A tyrosine on one of its helices is the landmark of this site on the outer membrane protein assembly factor BamE, from Buchnera aphidicola subsp. Acyrthosiphon pisum. Two helices of an 83-residue minibinder meet there, touching both the residue's flank and its backbone.

Target sequence: DKNKYNLDVLEATHLNKNILNRNYVGMTRQQIVYIFGIPIISDSFDDIYHYYLSDSKNNNVYPKKMLNLYFKDNKVFKFNMT

Starting binder: SPRNAEEKEDMRSGFDTWRDIARGMAKDATESRSLVDLRTAEAWLRLIDRRFKGAPIPELIAEVKGFVKDQTAALRALRKELQ

Predicted structure:
Amino acid sequence: DKNKYNLDVLEATHLNKNILNRNYVGMTRQQIVYIFGIPIISDSFDDIYHYYLSDSKNNNVYPKKMLNLYFKDNKVFKFNMT
Amino acid sequence: SPRNAEEKEDMRSGFDTWRDIARGMAKDATESRSLVDLRTAEAWLRLIDRRFKGAPIPELIAEVKGFVKDQTAALRALRKELQ
Repeated sequence: DKNKYNLDVLEATHLNKNILNRNYVGMTRQQIVYIFGIPIISDSFDDIYHYYLSDSKNNNVYPKKMLNLYFKDNKVFKFNMT
Repeated sequence: SPRNAEEKEDMRSGFDTWRDIARGMAKDATESRSLVDLRTAEAWLRLIDRRFKGAPIPELIAEVKGFVKDQTAALRALRKELQ
């Protein structure tokens, strides 16, 4: 946690329906970074951002859900949870 | 960067998104009267304050501070009711 926008990954932030039910289509990469921080997994062209998120009501170490955001022309055109 | 207007719009949109999320969390806590939901809403407000305090847009910073102050007071009142 070290910069002026504090863009650290929010991995420890508990997911909430207000985050999960929001429609991210149309958001830019920078807008997504403001919400979720810098993605852990990306390639040189960053066409897909992945975020591992945990359920706030579940302290189980079992698998975190992964939010996947797909970009075209610097805008999210679809997203899913896996 | 030569795209200051675009950066300002992205920051504004980011704050609007975070503010909407915060309002939903506060609404959920108010309706559920759950300490878990309340703690979630409070934690999110701290993240908003932290994430935007360095923004180079004075009017946005003022909006952030005002929003965080007002929502914190509302959540504190709810916390007293629940305790």

The binder's M11, W18 and R51 gather around that tyrosine, target Y34. Along binder helix 1, D10 and S13 hydrogen-bond to target Q31, while D20 and D28 form salt bridges with target R22 and K17, respectively. All structures, and all verdicts on whether binding rises, falls or holds, are computed rather than measured. Each trial makes replacements in the best binder so far, called the baseline.

## Trial 1: D10M

The binder's D10 lies against target Q30 and Q31 and hydrogen-bonds to the latter. For D10M, the predicted call is worse binding. No reliable pose emerges, but methionine cannot reproduce a carboxylate's hydrogen bonding, a plausible cost beside two glutamines.

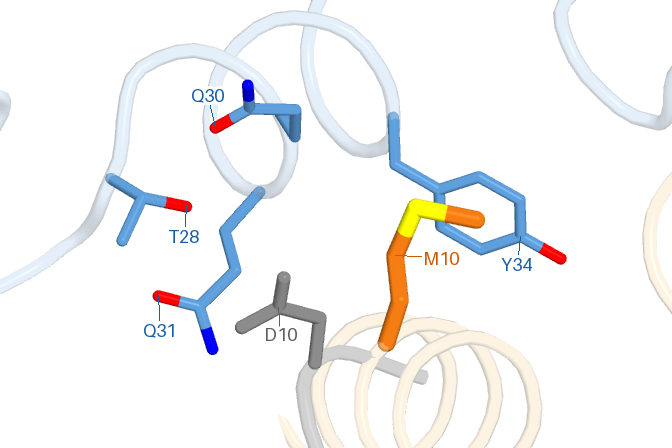
D10M beside target T28, Q30, Q31 and Y34, with the old side chain gray, the new one orange and target residues blue. These views use one predicted model apiece and draw its polar contacts as dashes; the description keeps to bonds found in a majority of the models.

## Trial 2: M11E, R51H, F52W

All three positions face target Y34: M11 rests on it from helix 1, while on helix 2 R51 hydrogen-bonds to its backbone and F52 grazes it. With these replacements in place, the target is predicted to be engaged worse than by the baseline. The new pose is uncertain. Histidine may be too short to keep arginine's backbone bond, though no single replacement can be blamed.

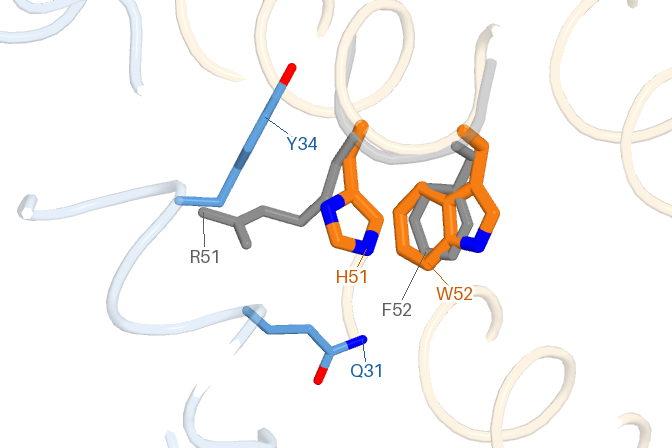
R51H and F52W near target Q31 and Y34, with the old binder laid onto the new pose.

## Trial 3: T17D, W18M, G24L

On helix 1, T17 touches target R22, M27 and I35, and G24 skims target N18. W18 covers target Y34 and I35, hydrogen-bonding to the tyrosine's backbone. After these replacements, the binder is expected to match the baseline in affinity.

D17 forms a salt bridge with target R22, M18 keeps only target I35, and L24 leans on target N18. Elsewhere, the binder's D10 loses target Q31, so gains and losses may cancel. The starting design remains the baseline.

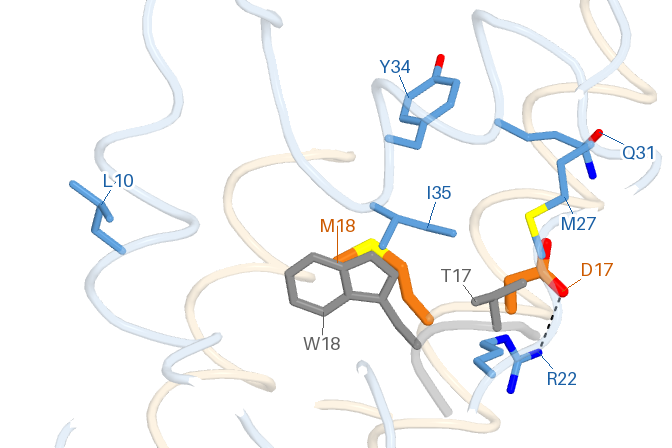
T17D and W18M among target R22, M27, Y34 and I35.

## Trial 4: W18M, A55L, K80R

W18 sits on target Y34 and I35, whereas A55, in a loop, and K80, on helix 3, have no lasting target contact. Predicted binding is greatly improved relative to the baseline, and all three replacements are carried forward.

M18 rests on target I35 without tryptophan's hydrogen bond, L55 brushes target Y34, and R80 stays free. The binder's T40 also gains target H14. Flexible methionine and an added leucine may fit better around the tyrosine, but these modest contacts hardly explain so large a gain. W18M also appears in the neutral trial 3, so credit stays with the combination.

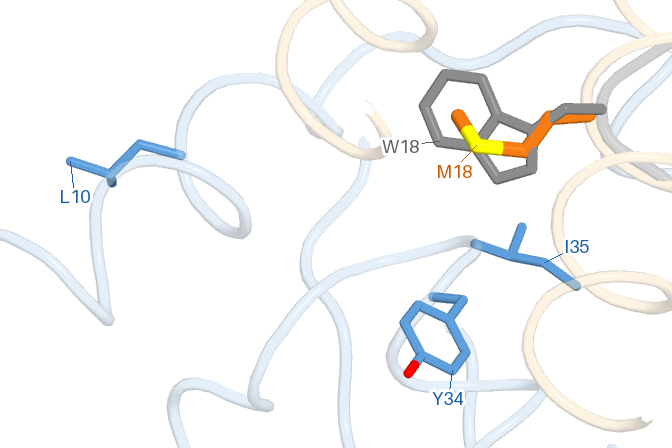
W18M beside target L10, Y34 and I35.

## Trial 5: S13F, M25T, L47N

On helix 1, S13 contacts target Q31, and M25 spans target N16, N18 and I19. On helix 2, L47 just reaches target A12. The computed call is no difference, and the baseline stands.

The pose shifts: F13 covers target M27 and Q31, and N47 meets target L10, but T25 retains only glancing contacts and D20 loses its salt bridge to target R22. New packing seems to offset what is given up.

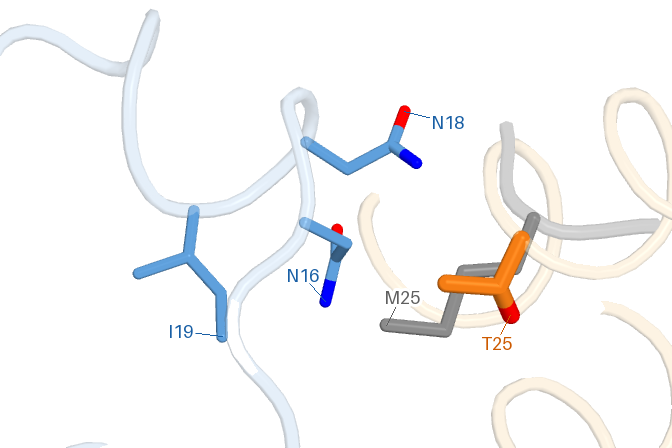
M25T beside target N16, N18 and I19.

## Trial 6: R39D, T40E, A74F

On helix 2, R39 grazes target K57 and T40 rests on target H14, while A74 on helix 3 has no stable target partner. With these replacements in place, the target is modelled as engaged about as well as by the baseline. E40 hydrogen-bonds to target N16 and S56, and neither D39 nor F74 holds a contact. The new bonds may merely replace bonds to water.

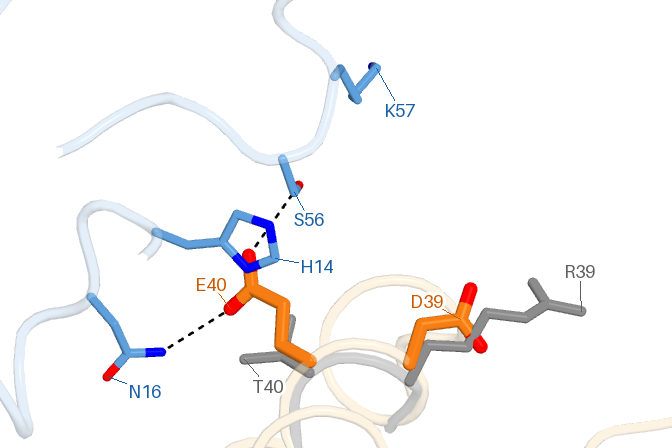
T40E and R39D near target H14, N16, S56 and K57.

## Trial 7: T40E

Here the threonine against target H14 is replaced alone. After T40E, predicted affinity is on a par with the baseline. E40 again hydrogen-bonds to target N16, and again the binder's T17 and M25 lose target M27 and N18, respectively. Both trials suggest that glutamate here trades contacts without net benefit.

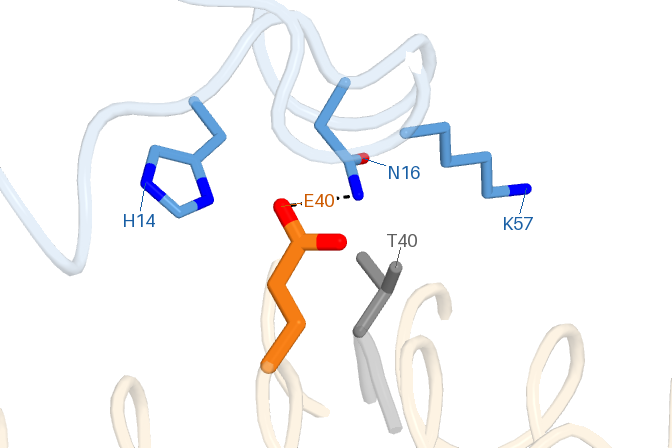
T40E near target H14, N16 and K57.

## Trial 8: L45G

L45, on helix 2, makes no persistent contact with the target. For L45G, computed binding is essentially unchanged. G45 makes none either, which probably explains the tolerance. Glycine generally destabilizes helices, however, so this result says little about the cost to folding.

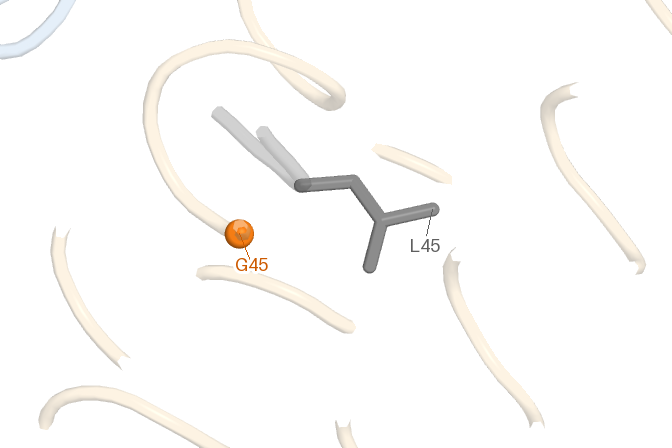
L45G, with no target residue close enough to be drawn.

## Trial 9: T17V

T17 nestles among target R22, M27 and I35. The predicted call for T17V is no difference. Valine, similar in shape to threonine, keeps all three partners, suggesting that the hydroxyl is dispensable. The baseline is still the design from trial 4.

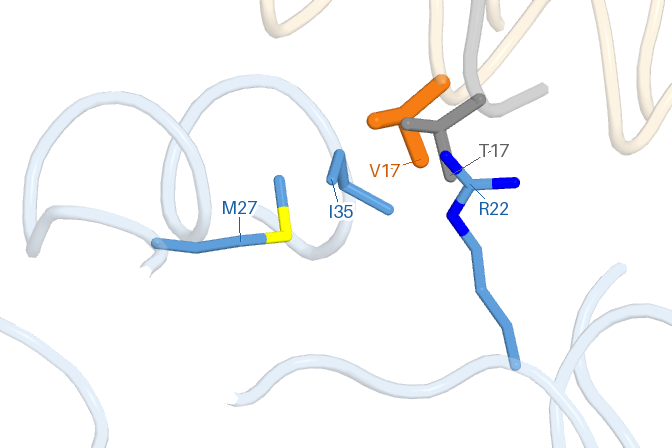
T17V among target R22, M27 and I35.

## Trial 10: S13V

In the baseline, S13 lies against target Q31 without the hydrogen bond it has in the starting design. With S13V in place, the target is predicted to be engaged slightly better, and V13 joins the baseline.

Valine touches the same glutamine, so the contacts do not explain the gain. A little more nonpolar surface may help. The larger phenylalanine of trial 5 comes with other replacements and cannot settle the best size.

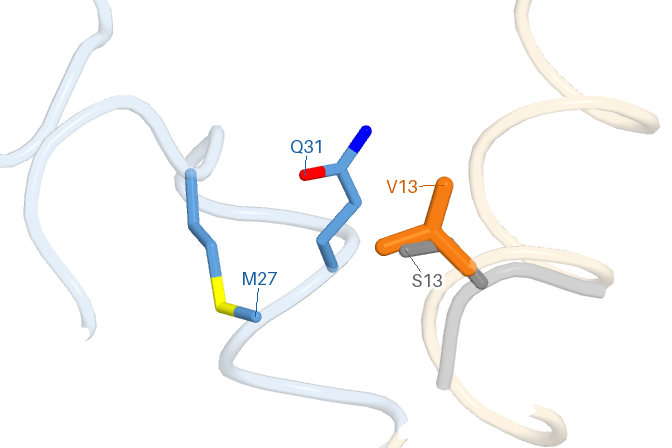
S13V beside target M27 and Q31.

## Trial 11: M11A

M11 leans on target Y34 from helix 1. After M11A, the binder is expected to show about the baseline's affinity. A11 still reaches the tyrosine, although the binder's D10 and R51 stop packing against it, and its E7 gains a salt bridge with target K4. A long side chain appears unnecessary at position 11.

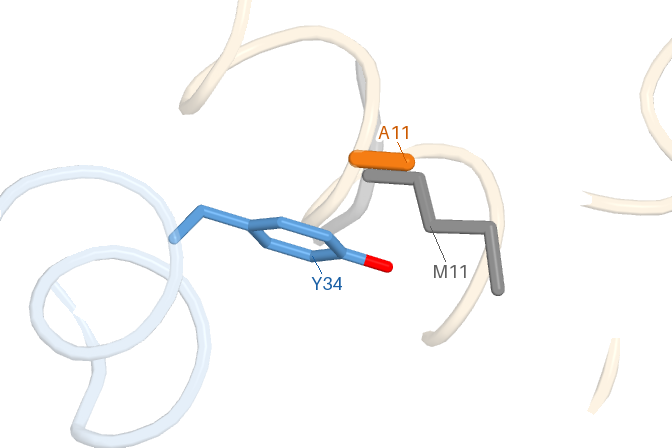
M11A beside target Y34.

## Trial 12: M11A, F52R, G54E

M11 and F52 both press against target Y34, while the loop residue G54 has no regular target partner. Predicted binding is slightly weakened relative to the baseline.

A11 keeps its contact and E54 hydrogen-bonds with target K4 and Y5. However, R52 leaves target Y34, and R51 loses both its packing and its backbone bond there. Since M11A alone is neutral, the likely cost is this loosened grip, though the effects of F52R and G54E cannot be separated.

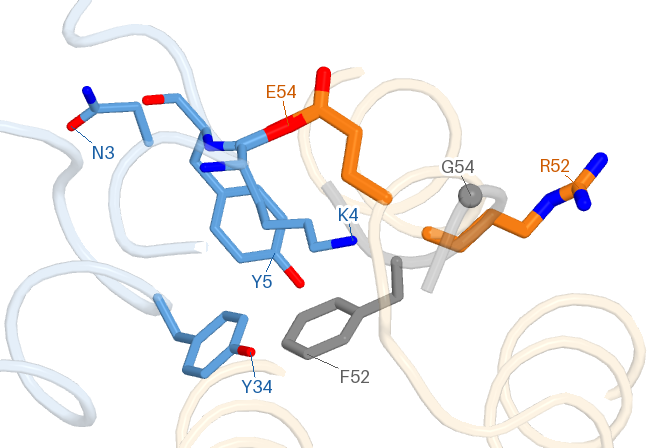
G54E and F52R near target N3, K4, Y5 and Y34.

## Trial 13: L55F

The loop residue L55 now sits against target Y34. For L55F, the computed call is no difference. F55 keeps that contact while the binder's F52 loses it, so the two rings may compete for the same surface.

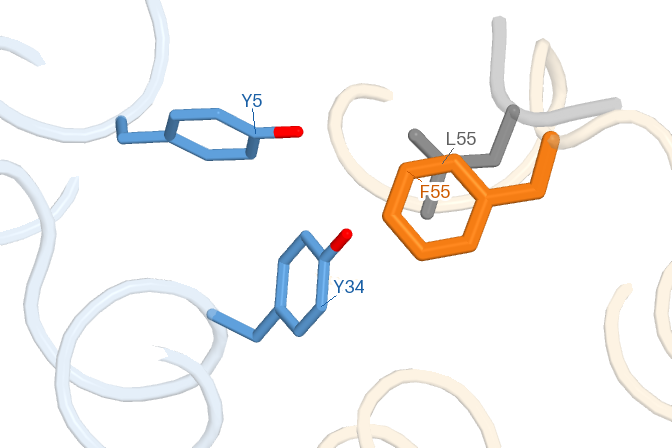
L55F beside target Y5 and Y34.

## Trial 14: M18L

M18 contacts target I35 from helix 1. With M18L in place, the target is expected to be engaged about as well as by the baseline. Leucine meets the same isoleucine, and either medium-sized hydrophobic side chain seems to suit it.

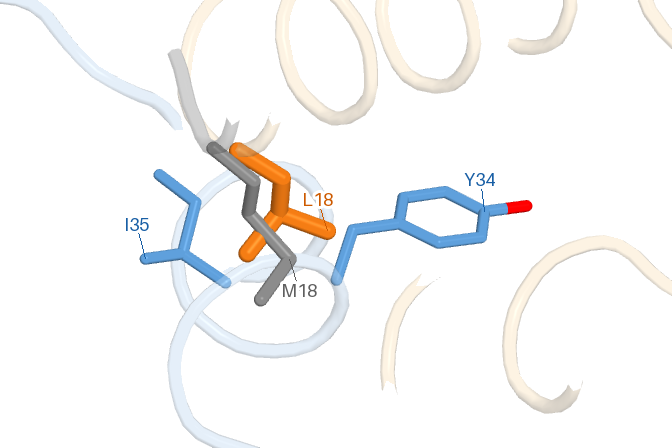
M18L beside target Y34 and I35.

## Trial 15: W44Y

W44, on helix 2, rests on target I19. After W44Y, modelled affinity stays level with the baseline, still the design from trial 10. Y44 only skims target A12, I19 and I35, while the binder's R50 gains a hydrogen bond to the backbone of target D8. Such adjustments may compensate for the smaller ring.

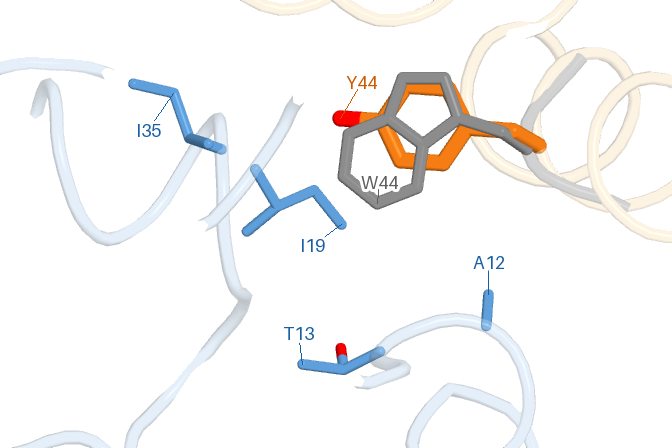
W44Y near target A12, T13, I19 and I35.

## Trial 16: R3F, M11A, T40I

R3, in a loop near the binder's N-terminus, has no settled contact, M11 lies on target Y34, and T40 now only brushes target N16. Predicted binding is slightly improved relative to the baseline, and all three replacements are kept.

F3 grazes target Y34, A11 stays against it, I40 rests on target H14, and W44 gains target I35. M11A alone is neutral, so the added nonpolar contacts of F3 or I40 may be responsible, but neither is tested separately.

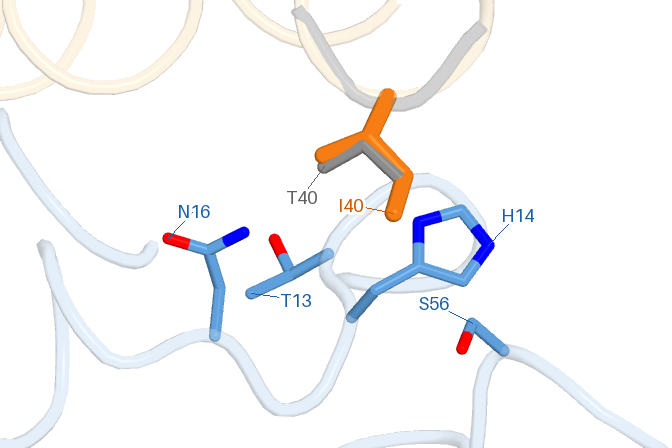
T40I near target T13, H14, N16 and S56.

## The resulting design

The best design overall comes from trial 16. It carries R3F, M11A, S13V, W18M, T40I, A55L and K80R, has a confidently modelled interface, and is predicted to bind far better than the start.

Final binder: SPFNAEEKEDARVGFDTMRDIARGMAKDATESRSLVDLRIAEAWLRLIDRRFKGLPIPELIAEVKGFVKDQTAALRALRRELQ

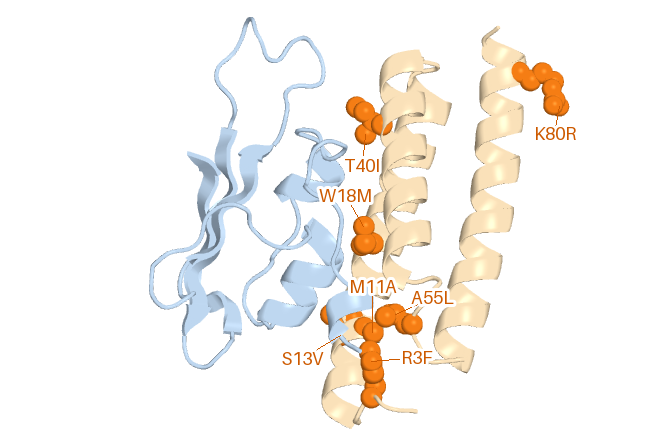
The whole final complex, with the target pale blue, the binder pale orange and side chains that differ from the start as orange spheres.

## What this target wants

The predictions favor nonpolar side chains around target Y34 and I35: methionine or leucine at binder position 18, alanine or methionine at 11, phenylalanine at 52, and leucine or phenylalanine at 55. The binder's R51 adds hydrogen bonds to the backbone of both target residues. Valine is slightly preferred to serine at 13, and threonine or valine serves at 17. The binder's I21, M25 and W44 cover target I19, with I40 against target H14.

Charged binder residues complete the modelled interface. D10 hydrogen-bonds to target T28 and Q31, while D20, D28 and R50 pair with target R22, K17 and D8, although those three positions are never varied.

The predictions argue against methionine in place of D10, and against combinations that disturb R51 and F52 beside the tyrosine. They also give little reason to add polar contacts at 17, 40 or 54 when existing contacts are lost in exchange.